# Reading a minibinder interface on a DinB family protein

A tryptophan set in a loop, just after an aspartate and a lysine, is the landmark of this site on a DinB family protein from Clostridia. The rest of the site is largely helical, mixing charged side chains with histidines and hydrophobic patches. All structures and outcomes here are computed predictions, not measurements.

Target: MIDTKKFKGIIDSFYQHLLKTHDEITSIKLADDKWSLREIIGHLIDSASNNHQRFVRLQFGDLLDFPAYDGEEWVRIQKYTNAQWDVLVEIWYRYNCLILHIIENIYETAYKNVWIKNEDAIPLERLVNEYYRHIELHIEHFNGRYAEISK

Starting binder, 64 residues: MRQYTLEELSDDEILFIALYARRDGELPGFNPRSYDDLSDEEIEAALAYLNSEGDAFYEFMRFI

Predicted complex (target, then binder):
Amino acid sequence: MIDTKKFKGIIDSFYQHLLKTHDEITSIKLADDKWSLREIIGHLIDSASNNHQRFVRLQFGDLLDFPAYDGEEWVRIQKYTNAQWDVLVEIWYRYNCLILHIIENIYETAYKNVWIKNEDAIPLERLVNEYYRHIELHIEHFNGRYAEISK
Amino acid sequence: MRQYTLEELSDDEILFIALYARRDGELPGFNPRSYDDLSDEEIEAALAYLNSEGDAFYEFMRFI
Repeated sequence: MIDTKKFKGIIDSFYQHLLKTHDEITSIKLADDKWSLREIIGHLIDSASNNHQRFVRLQFGDLLDFPAYDGEEWVRIQKYTNAQWDVLVEIWYRYNCLILHIIENIYETAYKNVWIKNEDAIPLERLVNEYYRHIELHIEHFNGRYAEISK
Repeated sequence: MRQYTLEELSDDEILFIALYARRDGELPGFNPRSYDDLSDEEIEAALAYLNSEGDAFYEFMRFI
């Protein structure tokens, strides 16, 4: 079941929250193994870029050769804590507006196409729902980190 | 059967696993703001959830 109204609500609501977040705290790292607010948003951009590719490629049929990515290594190598906060926020939001448009136009028969990963078969419908579930969980992650930083 | 240990996982990974377990009903009423808000029992429940779901879940969580 694909509920694009719900998905729109998730990204729009978080965007408003991000616009209210003061830039000066977004680069604070409390420990090496605790992402900054910028790194959490950077990870969501990496999730967007990988799933953008998966959502498009899966509309052509089953996907056999698309690699998974390592979220922690991607955040580390891209040095997101040093990126501009407003750039990260606007890229994340606008990219998700595009992704939502793509999802709204997925043909019903494409949802059964599967990404084959280490003998697992992940249907496009599941991948779409898990993409937004992952965003929701990282929103909670973000809010928790924000509270830790603001103590 | 792969068995994950706390030493293999970052604090953020344990927190994120706990958030997944809560949404699947394993930790009802649980609403942590950080790893430090987790009790030892909640940490062990998150680890048990990961071990019950296995490598497929762990990789999925990390690459979605």

Each mutant is made from the best design so far, the incumbent, and ranked against it.

## 1. Y20F+D36P+I64R

Y20F+D36P+I64R ranks worse than the starting design. It has no reliable predicted pose, so only the old contacts can guide us. The binder's Tyr20 rests on target Arg133 and Leu137, and its Asp36 pairs with target Lys34. Its terminal Ile64 nestles among target Leu127, Glu130, Tyr131 and His134, where a long, charged arginine may fit poorly.

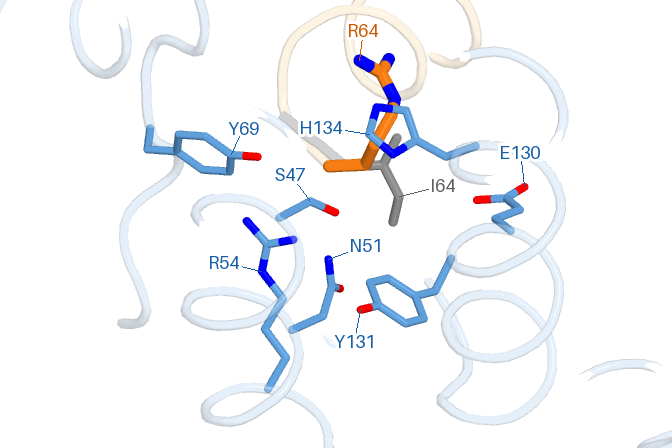
I64R near target Glu130, Tyr131 and His134, with the old side chain gray, the new one orange and target residues blue. Dashes in these pictures mark polar contacts in a single prediction; the text counts only contacts that most of the models share.

## 2. L15F+F60Y

The mutant L15F+F60Y also ranks worse, and its placement is uncertain. In the incumbent, binder Leu15 only grazes target His141, while binder Phe60 lies against target Ile122 and Glu130. Tyrosine's hydroxyl could be awkward beside the isoleucine, but the edits cannot be separated.

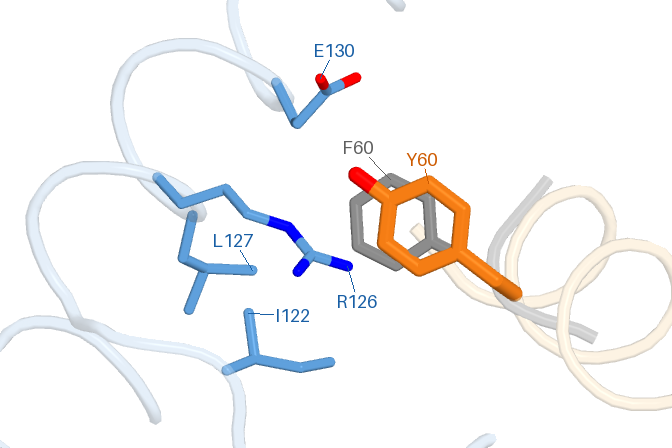
F60Y with target Ile122, Arg126, Leu127 and Glu130.

## 3. D12T+F63V

D12T+F63V ranks worse, again without a dependable pose. Binder Asp12 hydrogen-bonds to the target's Trp35 backbone and His141 and forms a salt bridge with its Arg145, which neutral threonine cannot do. Binder Phe63 reaches target Ala68, Tyr69, Trp115, Lys117 and Ile122, a span probably too wide for valine.

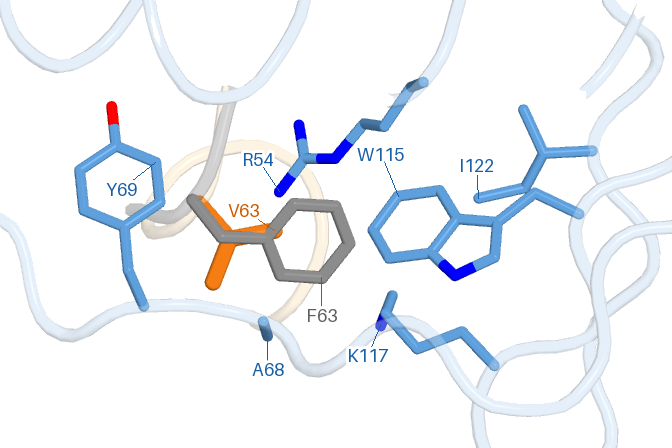
F63V with target Ala68, Tyr69, Trp115, Lys117 and Ile122.

## 4. Y20F+R23K+E59S

With Y20F+R23K+E59S the design ranks worse and cannot be placed with confidence. Two edits affect salt bridges, from binder Arg23 to target Glu140 and from binder Glu59 to target Lys117. Lysine keeps the charge but loses arginine's broad hydrogen-bonding head, and serine drops the charge altogether. Either could matter, as could the hydroxyl removed from binder Tyr20.

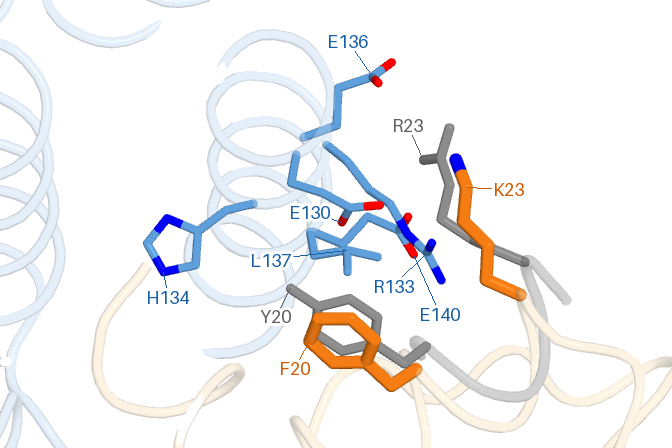
R23K and Y20F with target Arg133, Leu137 and Glu140.

## 5. D24S+N31S

D24S+N31S ranks worse, leaving no trustworthy pose. Binder Asp24 pairs with target Arg133, whereas binder Asn31 has no lasting contact with the target. The lost charge is the more visible suspect, though the asparagine may help shape its own loop.

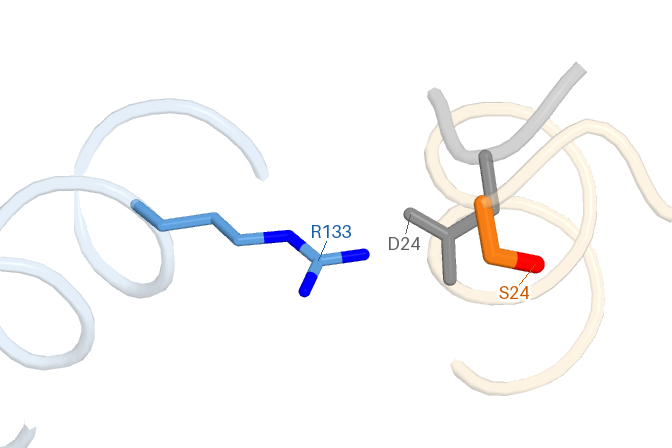
D24S beside target Arg133.

## 6. S10Y+D12E+F16N

The incumbent stays, as S10Y+D12E+F16N ranks worse. Its pose is unresolved. Tyrosine adds bulk where binder Ser10 meets target Asp33, and glutamate lengthens the closely bonded binder Asp12. Asparagine replaces the ring of binder Phe16, which covers target His134, Leu137 and His138, so hydrophobic packing is probably lost too.

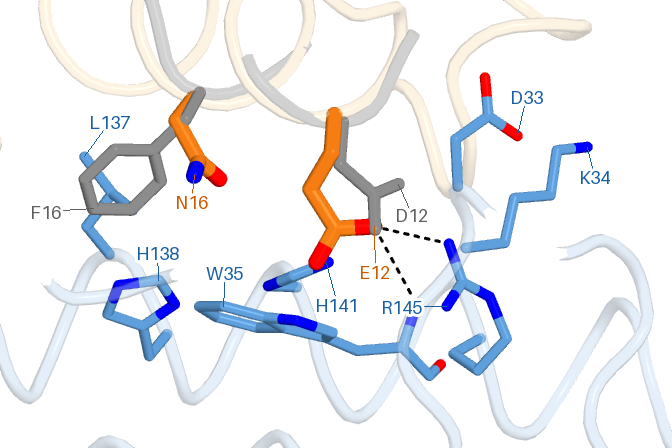
D12E and F16N with target Trp35, Leu137, His138, His141 and Arg145.

## 7. D12V+D36E+F60V

D12V+D36E+F60V ranks worse and yields no convincing pose. Valine can make none of binder Asp12's polar side-chain bonds, and at binder position 60 it offers target Ile122 less surface than phenylalanine. Binder position 36 stays acidic, matching target Lys34 but not the nearby target Glu148.

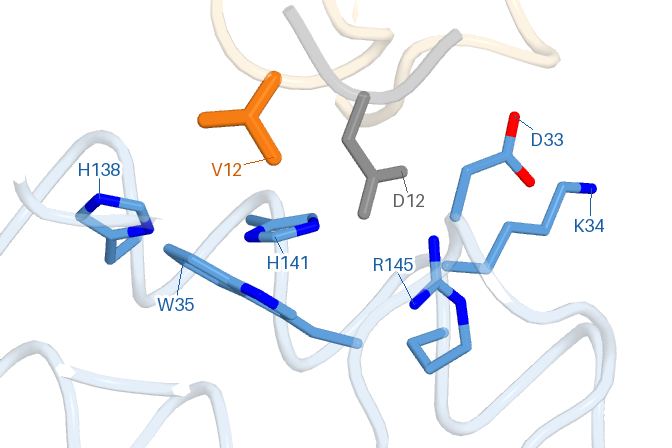
D12V with target Trp35, His141 and Arg145.

## 8. D12E+R62H+I64H

Next comes D12E+R62H+I64H, which ranks worse, with its binding geometry in doubt. Histidine is usually neutral, so it would poorly replace binder Arg62 in the salt bridge to target Asp70. It also puts a polar ring in binder Ile64's niche. With these companions, the longer acid at binder position 12 cannot be judged alone.

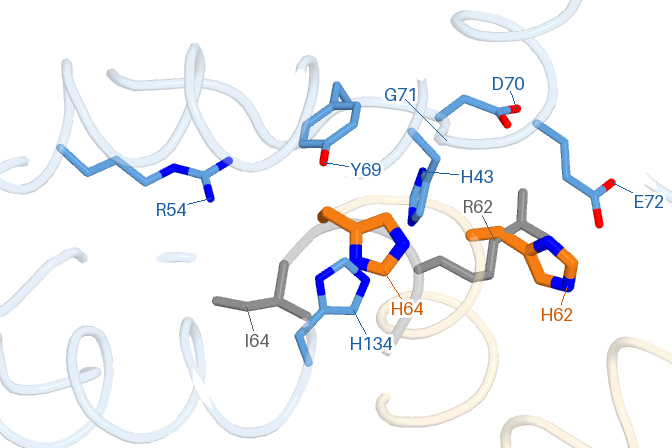
I64H and R62H with target Tyr69, Asp70, Gly71 and His134.

## 9. L15Y+F16M+F63M

L15Y+F16M+F63M ranks far better and becomes the incumbent. Binder Tyr15 now leans on target His141, which leucine only brushed. Binder Met16 keeps target Leu137 and His138 and trades His134 for His141. Binder Met63 gives up target Ile122 but retains the other packing partners and the backbone hydrogen bond to target Arg54.

Elsewhere, binder Ser10 bonds to target Glu72, binder Asp12 settles against target Trp35, and binder Arg23 leaves target Leu137 and pairs with Glu130. Flexible methionines may let the helices seat more comfortably, but the credit belongs to the set of edits.

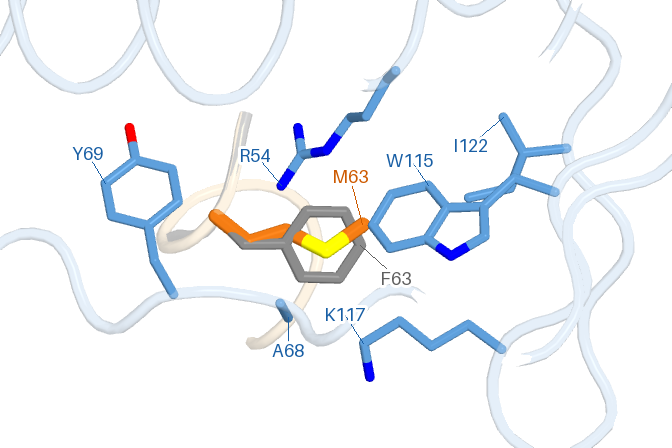
F63M with target Arg54, Ala68, Tyr69, Trp115, Lys117 and Ile122.

## 10. D36Y+F60R+I64R

Against the new incumbent, D36Y+F60R+I64R ranks far worse, and no reliable pose emerges. Tyrosine cannot keep binder Asp36's salt bridges, now to target Lys34 and Lys151. The arginines replace hydrophobic packing by binder Phe60 and Ile64, and the nearby target Glu130 is apparently not enough to compensate.

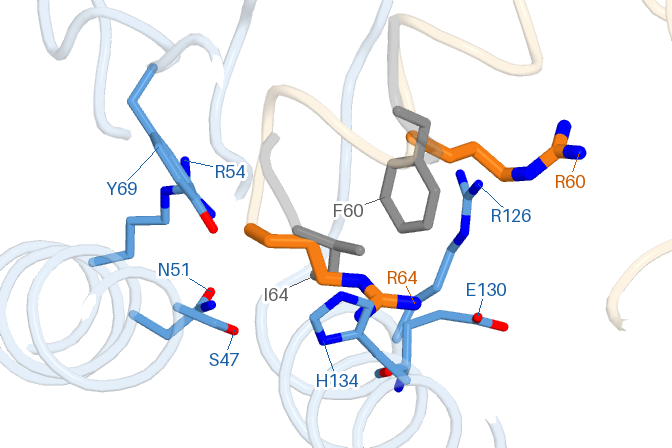
I64R and F60R, laid onto the earlier design's pose, with target Tyr69, Arg126, Glu130 and His134.

## 11. E13H+L19H+I64M

E13H+L19H+I64M ranks far worse, with no clear placement. Removing the charge of binder Glu13 should ease repulsion from target Glu72. However, histidine is more polar than binder Leu19, which lies on target Leu137 and Glu140, and methionine lacks binder Ile64's compact branching. The source of the loss remains open.

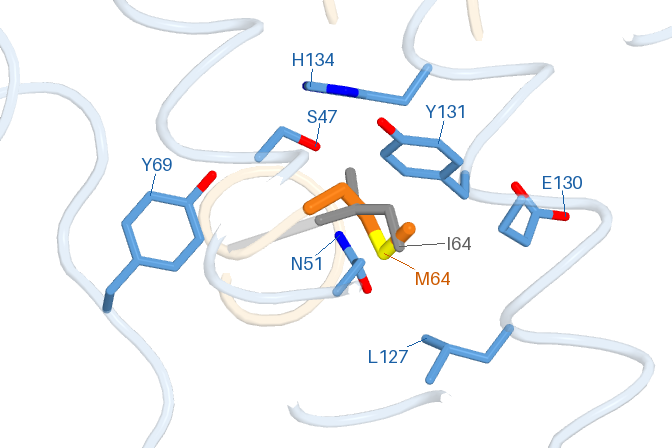
I64M with target Tyr69, Leu127, Glu130, Tyr131 and His134.

## 12. E13Q+Y20E

The pair E13Q+Y20E ranks far worse. Locally both edits look attractive: binder Gln13 turns repulsion from target Glu72 into a hydrogen bond, and binder Glu20 pairs with target Arg133 while still touching Leu137. But binder Ser10 loses its bond to target Glu72, binder Asp12 stops packing on target Trp35, and binder Arg23 switches from target Glu130 to Glu140. These shifts may outweigh the new bonds.

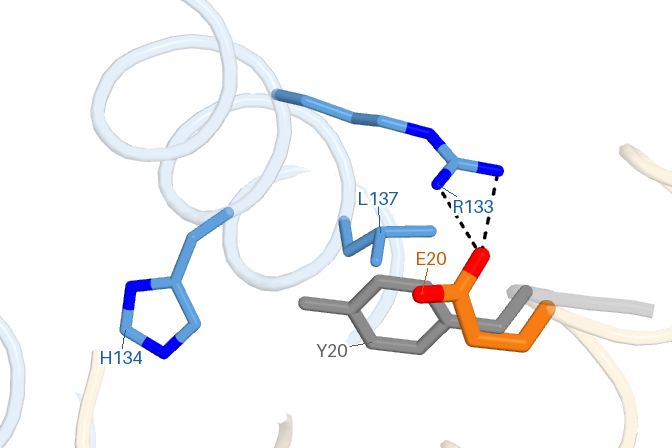
Y20E with target Arg133, His134 and Leu137.

## 13. D11A+R62K

D11A+R62K ranks far better, and both edits carry forward. Binder Asp11 pairs with target Lys34 but also sits near the like-charged target Asp33. Alanine gives up both the salt bridge and the repulsion, still touches that lysine, and hydrogen-bonds to the aspartate through its backbone. Binder Lys62 preserves arginine's salt bridge to target Asp70 and backbone bond to Gly71.

The binder's loop gains too: Ser34 and Asp36 bond to target Glu148, and Tyr35 meets target Lys34. Relief of repulsion is a plausible cause, although D11A is never tested alone.

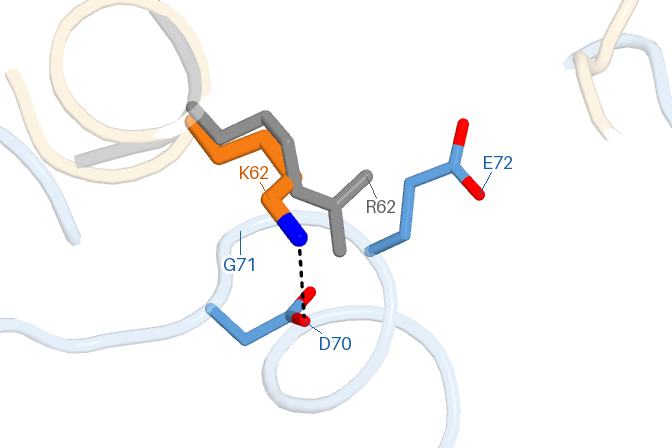
R62K with target Asp70, Gly71 and Glu72.

## 14. Y35E+I64Q

With Y35E+I64Q, the mutant ranks far worse. Binder Glu35 gains bonds to target His141 and Arg145, but loses tyrosine's packing on target Lys34 and brings negative charge near target Glu148. Its loop neighbors lose their bonds to that glutamate. Binder Gln64 keeps the backbone hydrogen bonds yet no longer packs on target Glu130 or Tyr131, and binder Met63 leaves target Tyr69. The new polar contacts seem a poor trade.

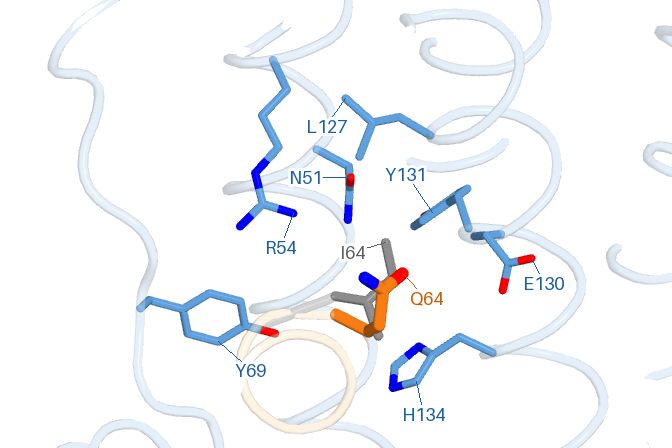
I64Q with target Asn51, Tyr69, Glu130, Tyr131 and His134.

## 15. Y20E+R33A+D36K

Y20E+R33A+D36K ranks far worse. Binder Glu20 again pairs with target Arg133, and alanine removes only binder Arg33's faint touch on target Asn143 and Gly144. Binder Lys36 might be expected to suit target Glu148, but finds no steady partner, forfeiting aspartate's contacts with that residue and target Lys34. Binder Ser34 also leaves target Gly144 and Glu148, suggesting that the loop slips.

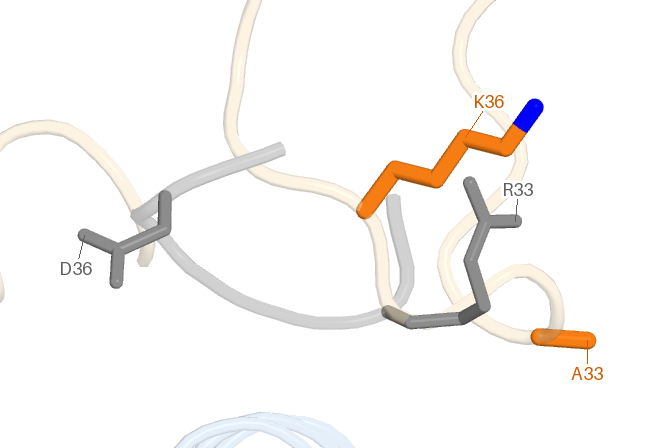
D36K and R33A, with the old binder laid onto the new pose and no target residue close enough to draw.

## 16. S10T+Y20E

The mutant S10T+Y20E ranks worse. Binder Thr10 keeps serine's contacts with target Asp33 and Glu72, and binder Glu20 once more bridges to target Arg133. Farther off, binder Ile64 loses a backbone bond to target Asn51. These contacts explain little, but every mutant carrying Y20E ranks worse, hinting that the salt bridge does not make up for tyrosine's ring.

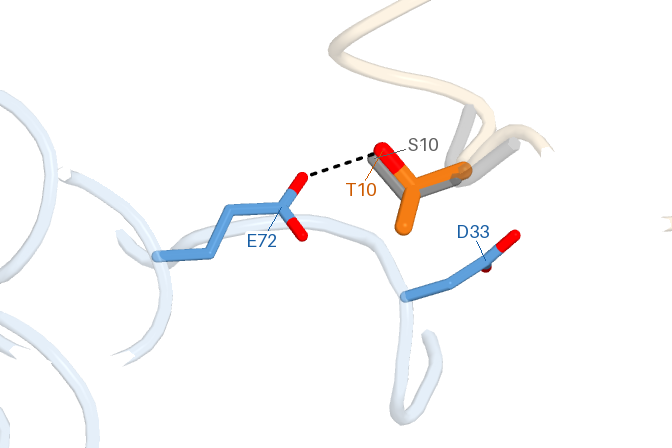
S10T with target Asp33 and Glu72.

## 17. L19Y+E59V

L19Y+E59V ranks far worse. Binder Tyr19 touches target Leu137 and Glu140, as leucine does. Binder Val59 loses glutamate's hydrogen bond to target Asn118 and only skims target Ala68. Meanwhile binder Met16 leaves target His141, and binder Tyr35 leaves target Lys34 and Glu148. The larger ring may nudge the helix, or the lost bond may be responsible.

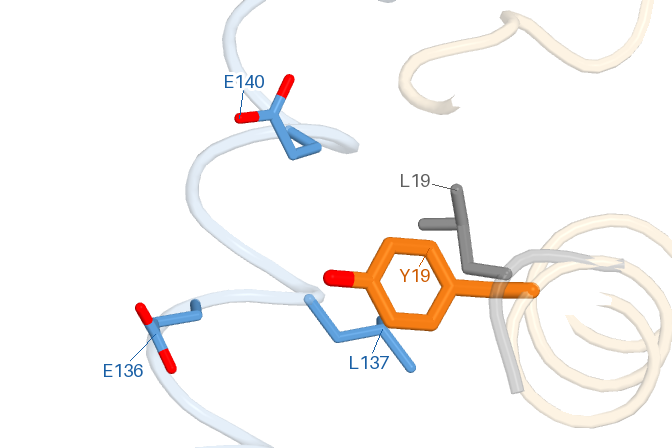
L19Y with target Glu136, Leu137 and Glu140.

## The final design and what the target wants

The best design is mutant 13, carrying D11A+L15Y+F16M+R62K+F63M. It ranks far better than the start, and its interface is predicted with confidence.

Final binder: MRQYTLEELSADEIYMIALYARRDGELPGFNPRSYDDLSDEEIEAALAYLNSEGDAFYEFMKMI

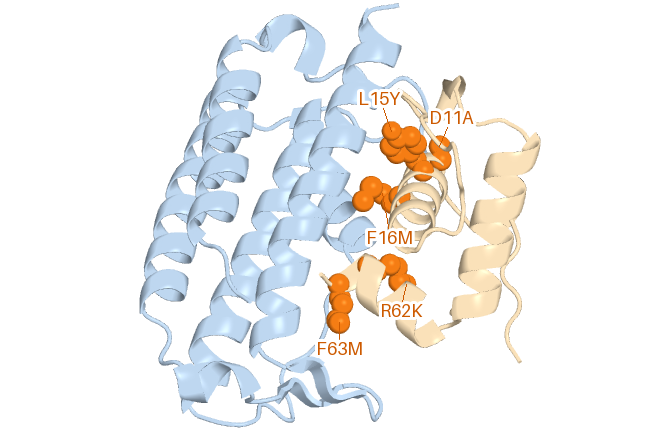
The final complex, with the target pale blue, the binder pale orange and the side chains that differ from the start as orange spheres.

Every mutant combines edits, so preferences at single positions are inferences. On the binder's first helix, the predictions favor a small, neutral residue at 11 beside target Asp33, and aspartate at 12 to engage target Trp35, His141 and Arg145. Binder Tyr15, Met16, Leu19 and Tyr20 then cover the target surface from Leu137 to His141, while binder Arg22 and Arg23 meet target Glu140 and Glu130.

In the binder's loop, the predictions favor Ser34, Tyr35 and Asp36 against target Lys34 and Glu148. At its far end, they favor Glu59 bonding to target Asn118, Phe60 on target Ile122, and lysine at 62 facing target Asp70. Binder Met63 suits the patch around target Tyr69 and Trp115, and binder Ile64 fits against target Tyr131 and His134, its backbone bonded to target Ser47, Asn51 and Tyr69.

The predictions argue against replacing binder Asp12 or Ile64, removing the negative charge at binder position 36, or swapping a packed hydrophobic or aromatic side chain for a charged one. Here a new salt bridge is no guarantee of stronger predicted binding.